# Shaping a minibinder against a BrnT family toxin

How do you hold on to a surface that mixes acidic side chains, aromatic rings and exposed backbone? Charges call for countercharges, rings for nonpolar cover, and backbone for hydrogen bonds to replace the water a binder displaces. That is the problem posed by our target, a bacterial BrnT family toxin.

The target sequence: MEWDTANITHIARHNISPDELEEAVFDYPGLWERGRTGRYYLLSRTLSGRYIFAVFEYLKSGLARPVTARDMTDTEKRRYERRRGE

Our starting design, a helical minibinder of 71 residues: SEVEEALFEFFEEFRETGDPGSFEEFRKKATEALESYRSNGELSDEEYREARSALKFLQIILEFELEDRAQ

All structures and outcomes here are computed rather than measured, and real binding may differ. Every mutation is in the binder, and each mutant is compared with its parent, the best design so far.

## 1. R52->F/K56->V/F64->D

In helix 3, R52 forms a salt bridge with target E22 and touches target F26, K56 lies against target F26 and W32, and F64 covers target E33, R34 and Y40. Might this mutant be expected to bind more poorly?

Yes, far poorer binding is expected, and the parent stays. No reliable bound arrangement emerges, so we have no new contacts to read. Losing a charge pair and an aromatic contact together is a plausible cause.

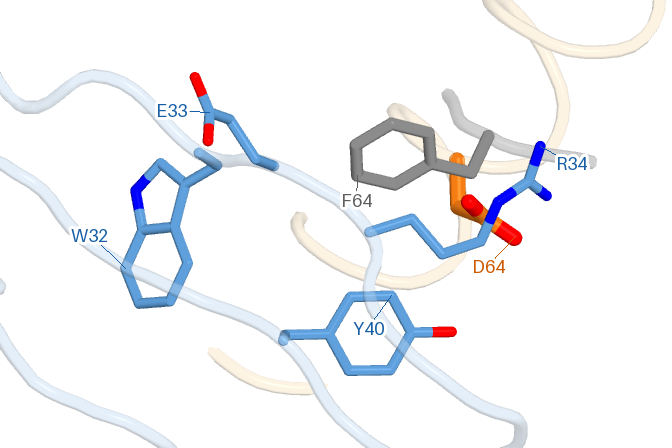
F64->D, laid onto the parent's pose, with the old side chain gray, the new one orange, and target W32, E33, R34 and Y40 blue. The close-ups each come from a single predicted structure, whose polar contacts are dashed; the discussion ignores those that don't recur across predictions.

## 2. E50->N/A54->N/I60->V

Along helix 3, E50 has no lasting partner, A54 touches target G62, and I60 meets target W32 and Y40. Do these mutations compromise binding?

They don't; they are predicted to strengthen it, and this becomes the parent. N50 hydrogen-bonds to the backbone of target M1, and N54 to that of target M1, G62 and A64. V60 retains only target W32, while R52 switches its salt bridge to target D27. Short amides suit exposed backbone and probably drive the gain, though no mutation is isolated.

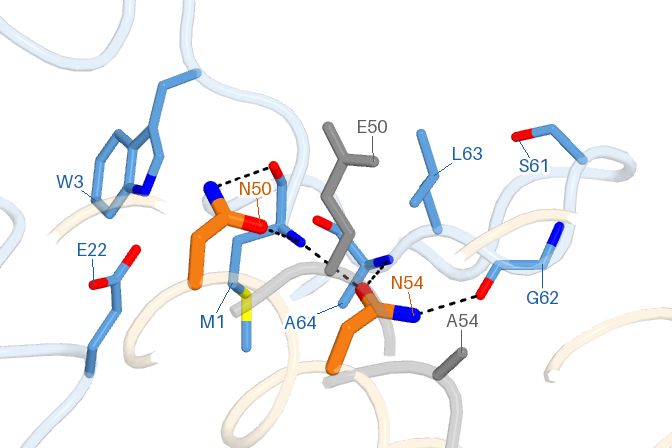
A54->N and E50->N near target M1, E22, G62, L63 and A64.

## 3. F14->Y/G21->S/I61->V

F14 in helix 1 and G21 in helix 2 make no consistent target contact, while I61 in helix 3 rests against target Y40 and Y58. Gain, loss, or wash?

A predicted wash, so the parent stays. Y14 and S21 remain unengaged. V61 reaches both tyrosines, suggesting that isoleucine's extra carbon is dispensable.

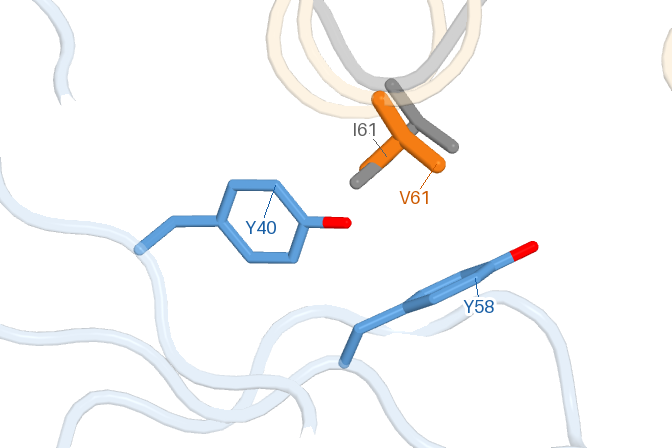
I61->V beside target Y40 and Y58.

## 4. E42->L/I61->V

The same trimming beside target Y40 and Y58 now comes with a change at E42, a loop residue outside the interface. Suppose I claim this binds better. Do you agree?

You should disagree: predicted binding is about equal, and we keep the parent. L42 finds no partner, and V61 again meets both rings. Binder T31 picks up target F26, without evident benefit.

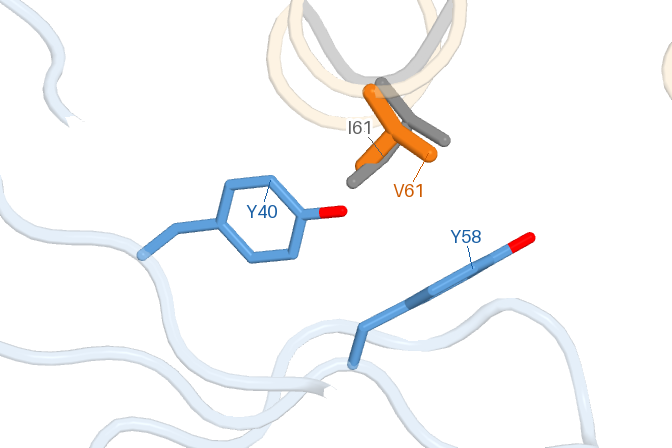
I61->V with target Y40 and Y58.

## 5. E4->H/S53->A

E4 in helix 1 has no regular partner, and S53 in helix 3 sits against target M1, E22 and V25. Is this mutant tighter or looser than the parent?

Tighter, by prediction, and both mutations carry forward. H4 hydrogen-bonds to the backbone of target S61 and touches target G62 and L63. A53 keeps serine's neighbors, so the hydroxyl seems unnecessary. Either mutation could supply the gain.

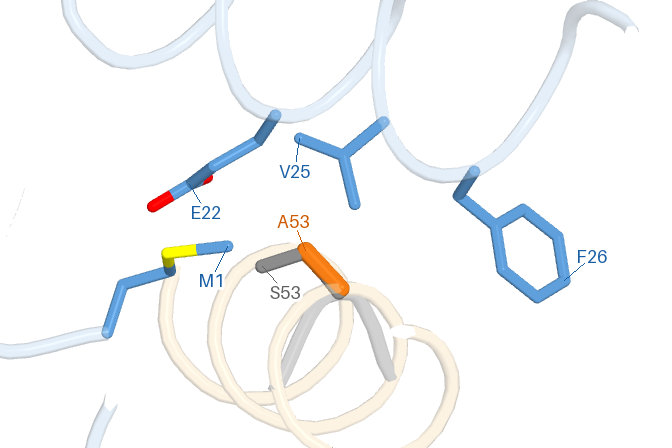
S53->A among target M1, E22, V25 and F26.

## 6. H4->E/N50->G/I61->V

H4 holds the target loop around S61, N50 bonds to target E22 and the backbone of target M1, and I61 meets the target's tyrosine pair. Would this be a stronger or a weaker candidate?

Weaker, the prediction suggests, so the parent stays. E4 bonds to the backbone of target M1, but G50 only grazes target M1 and E22. Since V61 keeps its contacts and is tolerated elsewhere, suspicion falls on losing the amide, the histidine, or both.

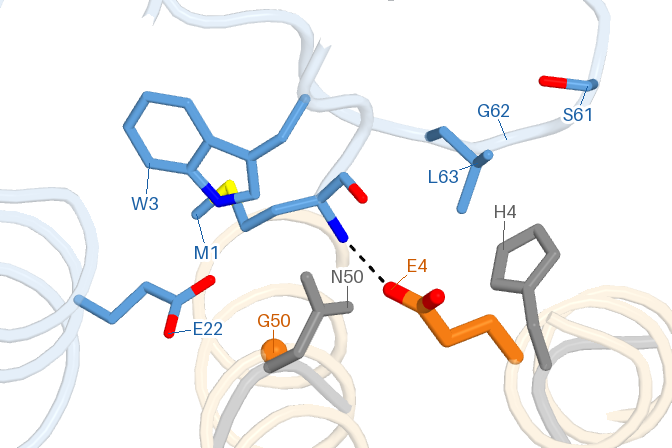
H4->E and N50->G near target M1, E22, S61, G62 and L63.

## 7. I61->Q/D68->Q

I61 lies against target Y40 and Y58, and D68, late in helix 3, forms a salt bridge with target R34. Should we expect poorer binding?

Yes, much poorer binding is expected, and neither mutation is kept. Q61 still meets the tyrosines, but with a polar side chain, and Q68 offers target R34 a neutral hydrogen bond. Although binder E65 takes up a salt bridge there, N54 loses its bonds to target G62 and A64. The disturbance apparently spreads along the helix.

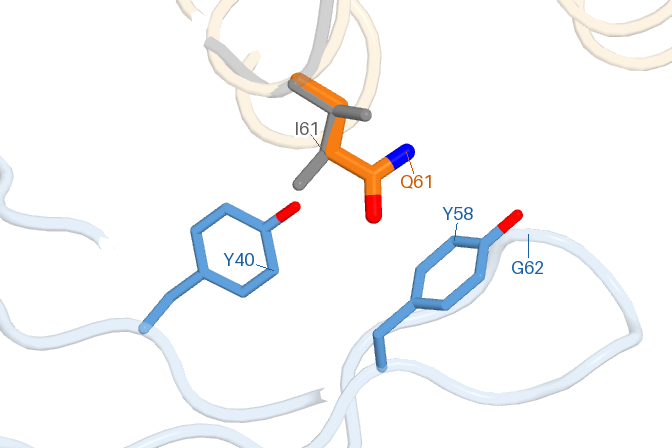
I61->Q beside target Y40, Y58 and G62.

## 8. F8->M/N50->H/N54->I

F8 in helix 1 covers target S61 and G62. N50 bonds to target M1 and E22, and N54 to the target backbone at M1, G62 and A64. Tell me, is binding compromised?

Yes, predicted binding is badly compromised, and the parent stays. M8 keeps the same neighbors, but H50 and I54 merely touch target L63. Isoleucine's side chain cannot hydrogen-bond, and the vanished asparagine network is the likeliest explanation.

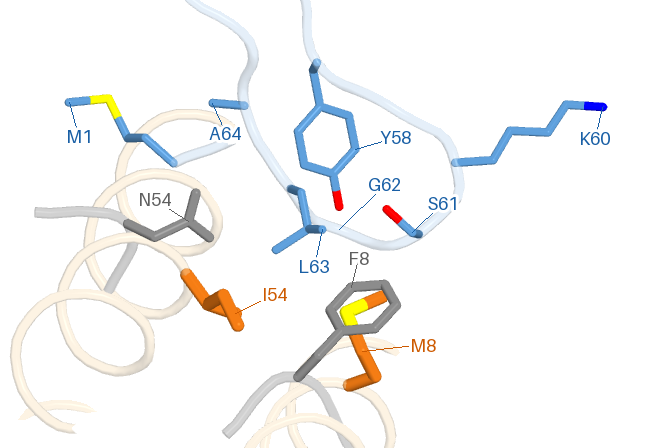
F8->M and N54->I near target M1, S61, G62, L63 and A64.

## 9. H4->A/I61->M

H4 contacts target S61, G62 and L63, while I61 contacts target Y40 and Y58. A quick check: gain, loss, or wash?

A computed loss, so we keep the parent. A4 scarcely reaches target L63, whereas M61 still meets both rings. A reduced grip on the target loop may be responsible, though methionine's flexibility could also cost something.

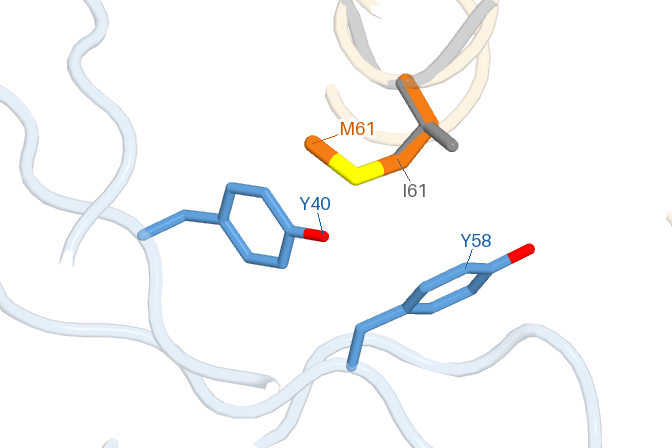
I61->M beside target Y40 and Y58.

## 10. H4->Q/F8->V/N50->D

H4 and F8 share the target loop at S61 and G62, and N50 bonds to target M1 and E22. I claim this mutant beats its parent. Agree or disagree?

Disagree; it is predicted to bind worse and is set aside. Q4 bonds to the backbone of target M1, and V8 retains only target G62. D50 keeps its backbone bond but puts a negative charge beside target E22. Repulsion and thinner coverage of the loop may both contribute.

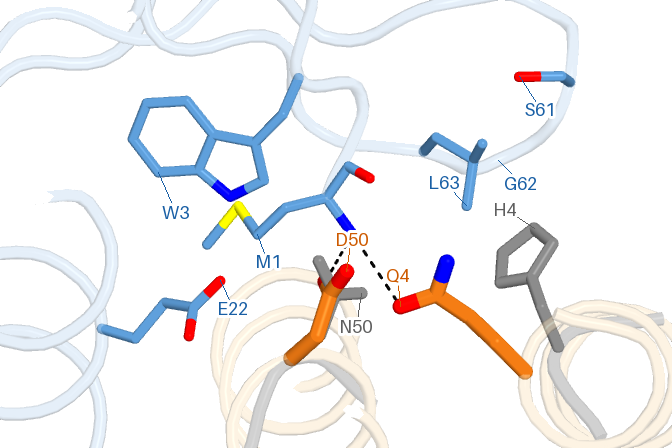
N50->D and H4->Q near target M1, E22, S61, G62 and L63.

## 11. F23->A/I61->V

F23 in helix 2 makes no sustained target contact, and I61 leans on target Y40 and Y58. Relative to the parent, tighter or looser?

Tighter, as modelled, and this is our new parent. A23 stays unengaged and V61 keeps both tyrosines. Binder F8 gains target K60 and binder F11 gains target Y58, although H4 lets go of target S61 and G62. Since I61->V brings no gain in earlier combinations, removing the bulky F23 may let the helices settle differently, perhaps with valine's help.

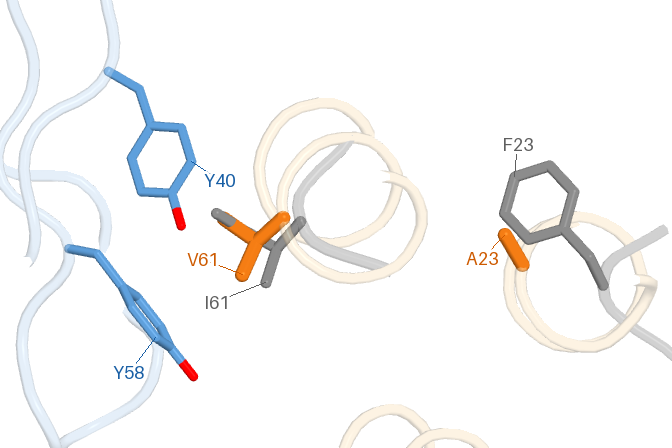
I61->V and F23->A, with target Y40 and Y58.

## 12. V3->I/Q59->L

Neither V3 in helix 1 nor Q59 in helix 3 consistently touches the target. Would this mutant make a stronger or a weaker candidate?

Neither; it seems equivalent in the prediction, and the parent stays. I3 and L59 also lack partners, so the added nonpolar surface presumably has nothing on the target to cover.

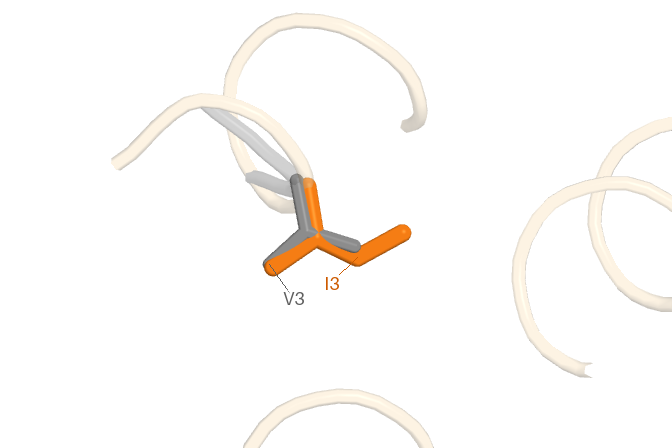
V3->I, with no target residue close enough to be drawn.

## 13. E12->Q/T17->A/K29->S

E12 and T17 in helix 1 and K29 in helix 2 all lie outside the interface. Might this mutant bind more poorly?

No; binding is expected to be similar, and we keep the parent. None of the replacements engages the target. Binder F8 loses target K60, which suggests that contact is a minor one.

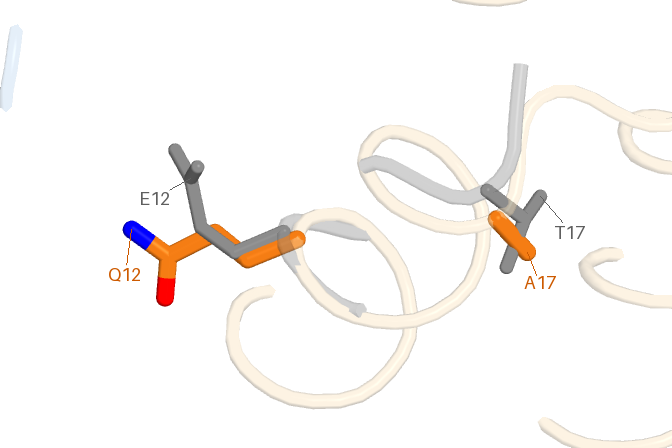
E12->Q and T17->A, with no target residue near enough to show.

## 14. A53->Q/E65->Y

In helix 3, A53 nestles against target M1, E22 and V25, while E65 only brushes target R34 and Y58. Does this pair compromise binding?

Yes, severely, according to the prediction, so the parent stays. Q53 lies against target E22 and F26, and Y65 finds no stable partner. R49 loses its salt bridge to target D19, and N50 its backbone bond to target M1. Glutamine may be too large here, displacing its neighbors.

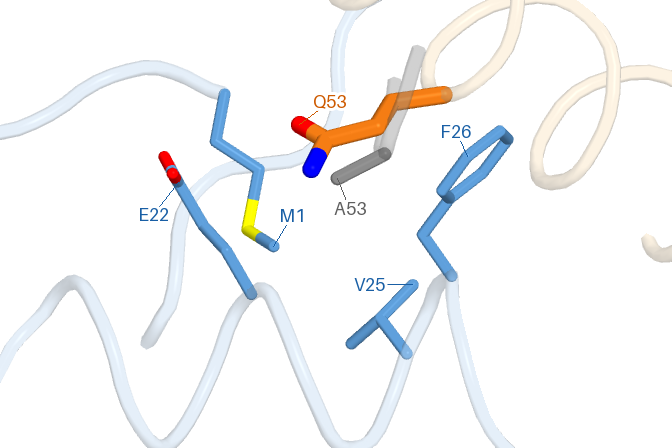
A53->Q among target M1, E22, V25 and F26.

## 15. R49->M/R52->I/L58->V

In helix 3, R49 pairs with target D19, R52 pairs with target D27 and touches target F26, and L58 meets target G62. Gain, loss, or wash?

A large predicted loss, and nothing carries forward. M49 touches target E23 and I52 keeps target F26, but both salt bridges are gone, and V58 hardly reaches target G62. Offering nonpolar side chains to an acidic patch is probably the main cost, though these mutations are not separated.

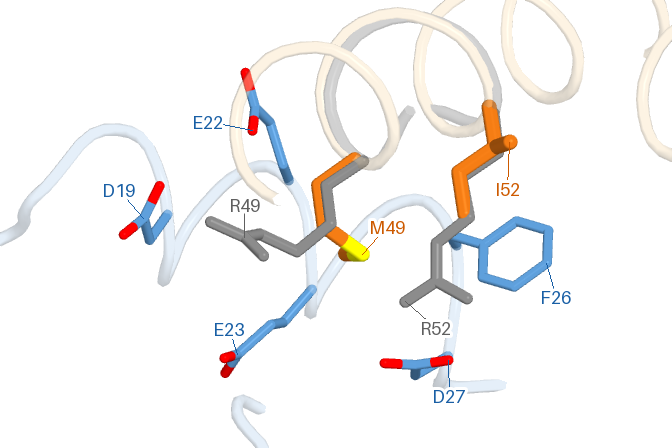
R49->M and R52->I near target D19, E22, E23, F26 and D27.

## 16. F8->Y/A53->Y

F8 covers target K60, S61 and G62, and A53 sits against target M1, E22 and V25. My claim is that two tyrosines improve binding. Do you agree?

You should disagree; predicted binding is far worse, and the parent stays. Y8 keeps target S61 and G62, while Y53 meets target E22 and F26. Once again R49 loses its bridge to target D19 and N50 its bond to target M1. The resemblance to A53->Q points toward crowding at position 53.

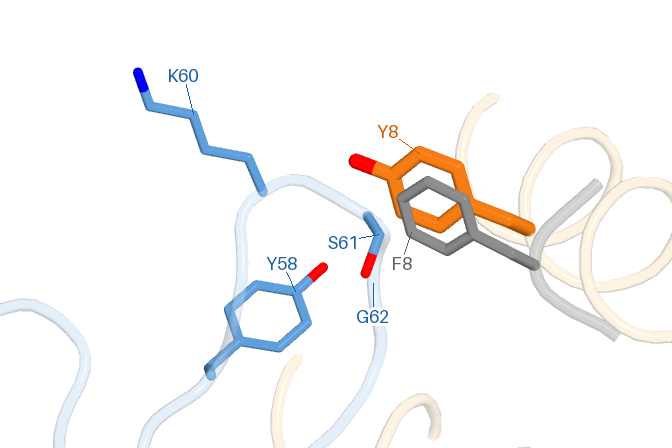
F8->Y beside target Y58, K60, S61 and G62.

## What does this target want?

Mutant 11 is the best design overall, predicted to bind far better than the start. It carries E4->H/F23->A/E50->N/S53->A/A54->N/I60->V/I61->V.

Its sequence: SEVHEALFEFFEEFRETGDPGSAEEFRKKATEALESYRSNGELSDEEYRNARANLKFLQVVLEFELEDRAQ

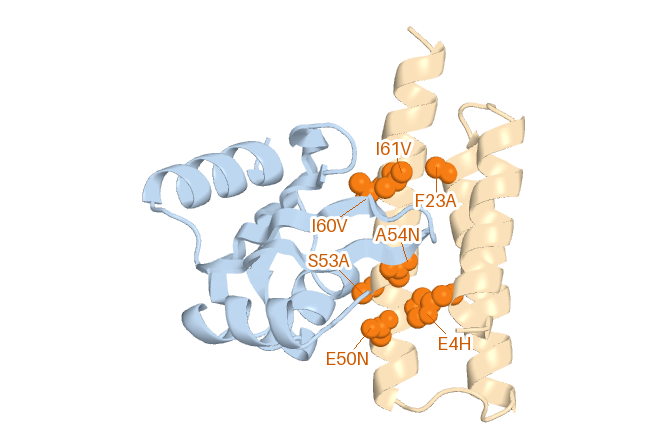
The final complex, with the target pale blue, the binder pale orange, and side chains that differ from the start as orange spheres.

The predictions favor an interface carried by helix 3, with each side chain matched to the local chemistry. Charges meet countercharges: R49 and R52 face target D19 and D27, and D68 faces target R34. Neutral amides at binder positions 50 and 54 satisfy the target backbone at M1, G62 and A64, and a small alanine at 53 appears to let the helix approach closely.

Against the target's aromatic patch of W32, Y40 and Y58, the favored design places F57 and F64, neither tested by mutation, with valine sufficient at 60 and 61. Helix 1 lends support through H4 near target L63, F8 over the target loop and F11 against target Y58. Changes outside the interface mostly do little, with F23->A a possible exception.

As for what to avoid, the evidence comes from combined mutations, but the predictions disfavor bulk at 53, an acid at 50, a polar side chain at 61, less coverage from 4 and 8, and giving up either the asparagines' hydrogen bonds or the salt bridges that flank them.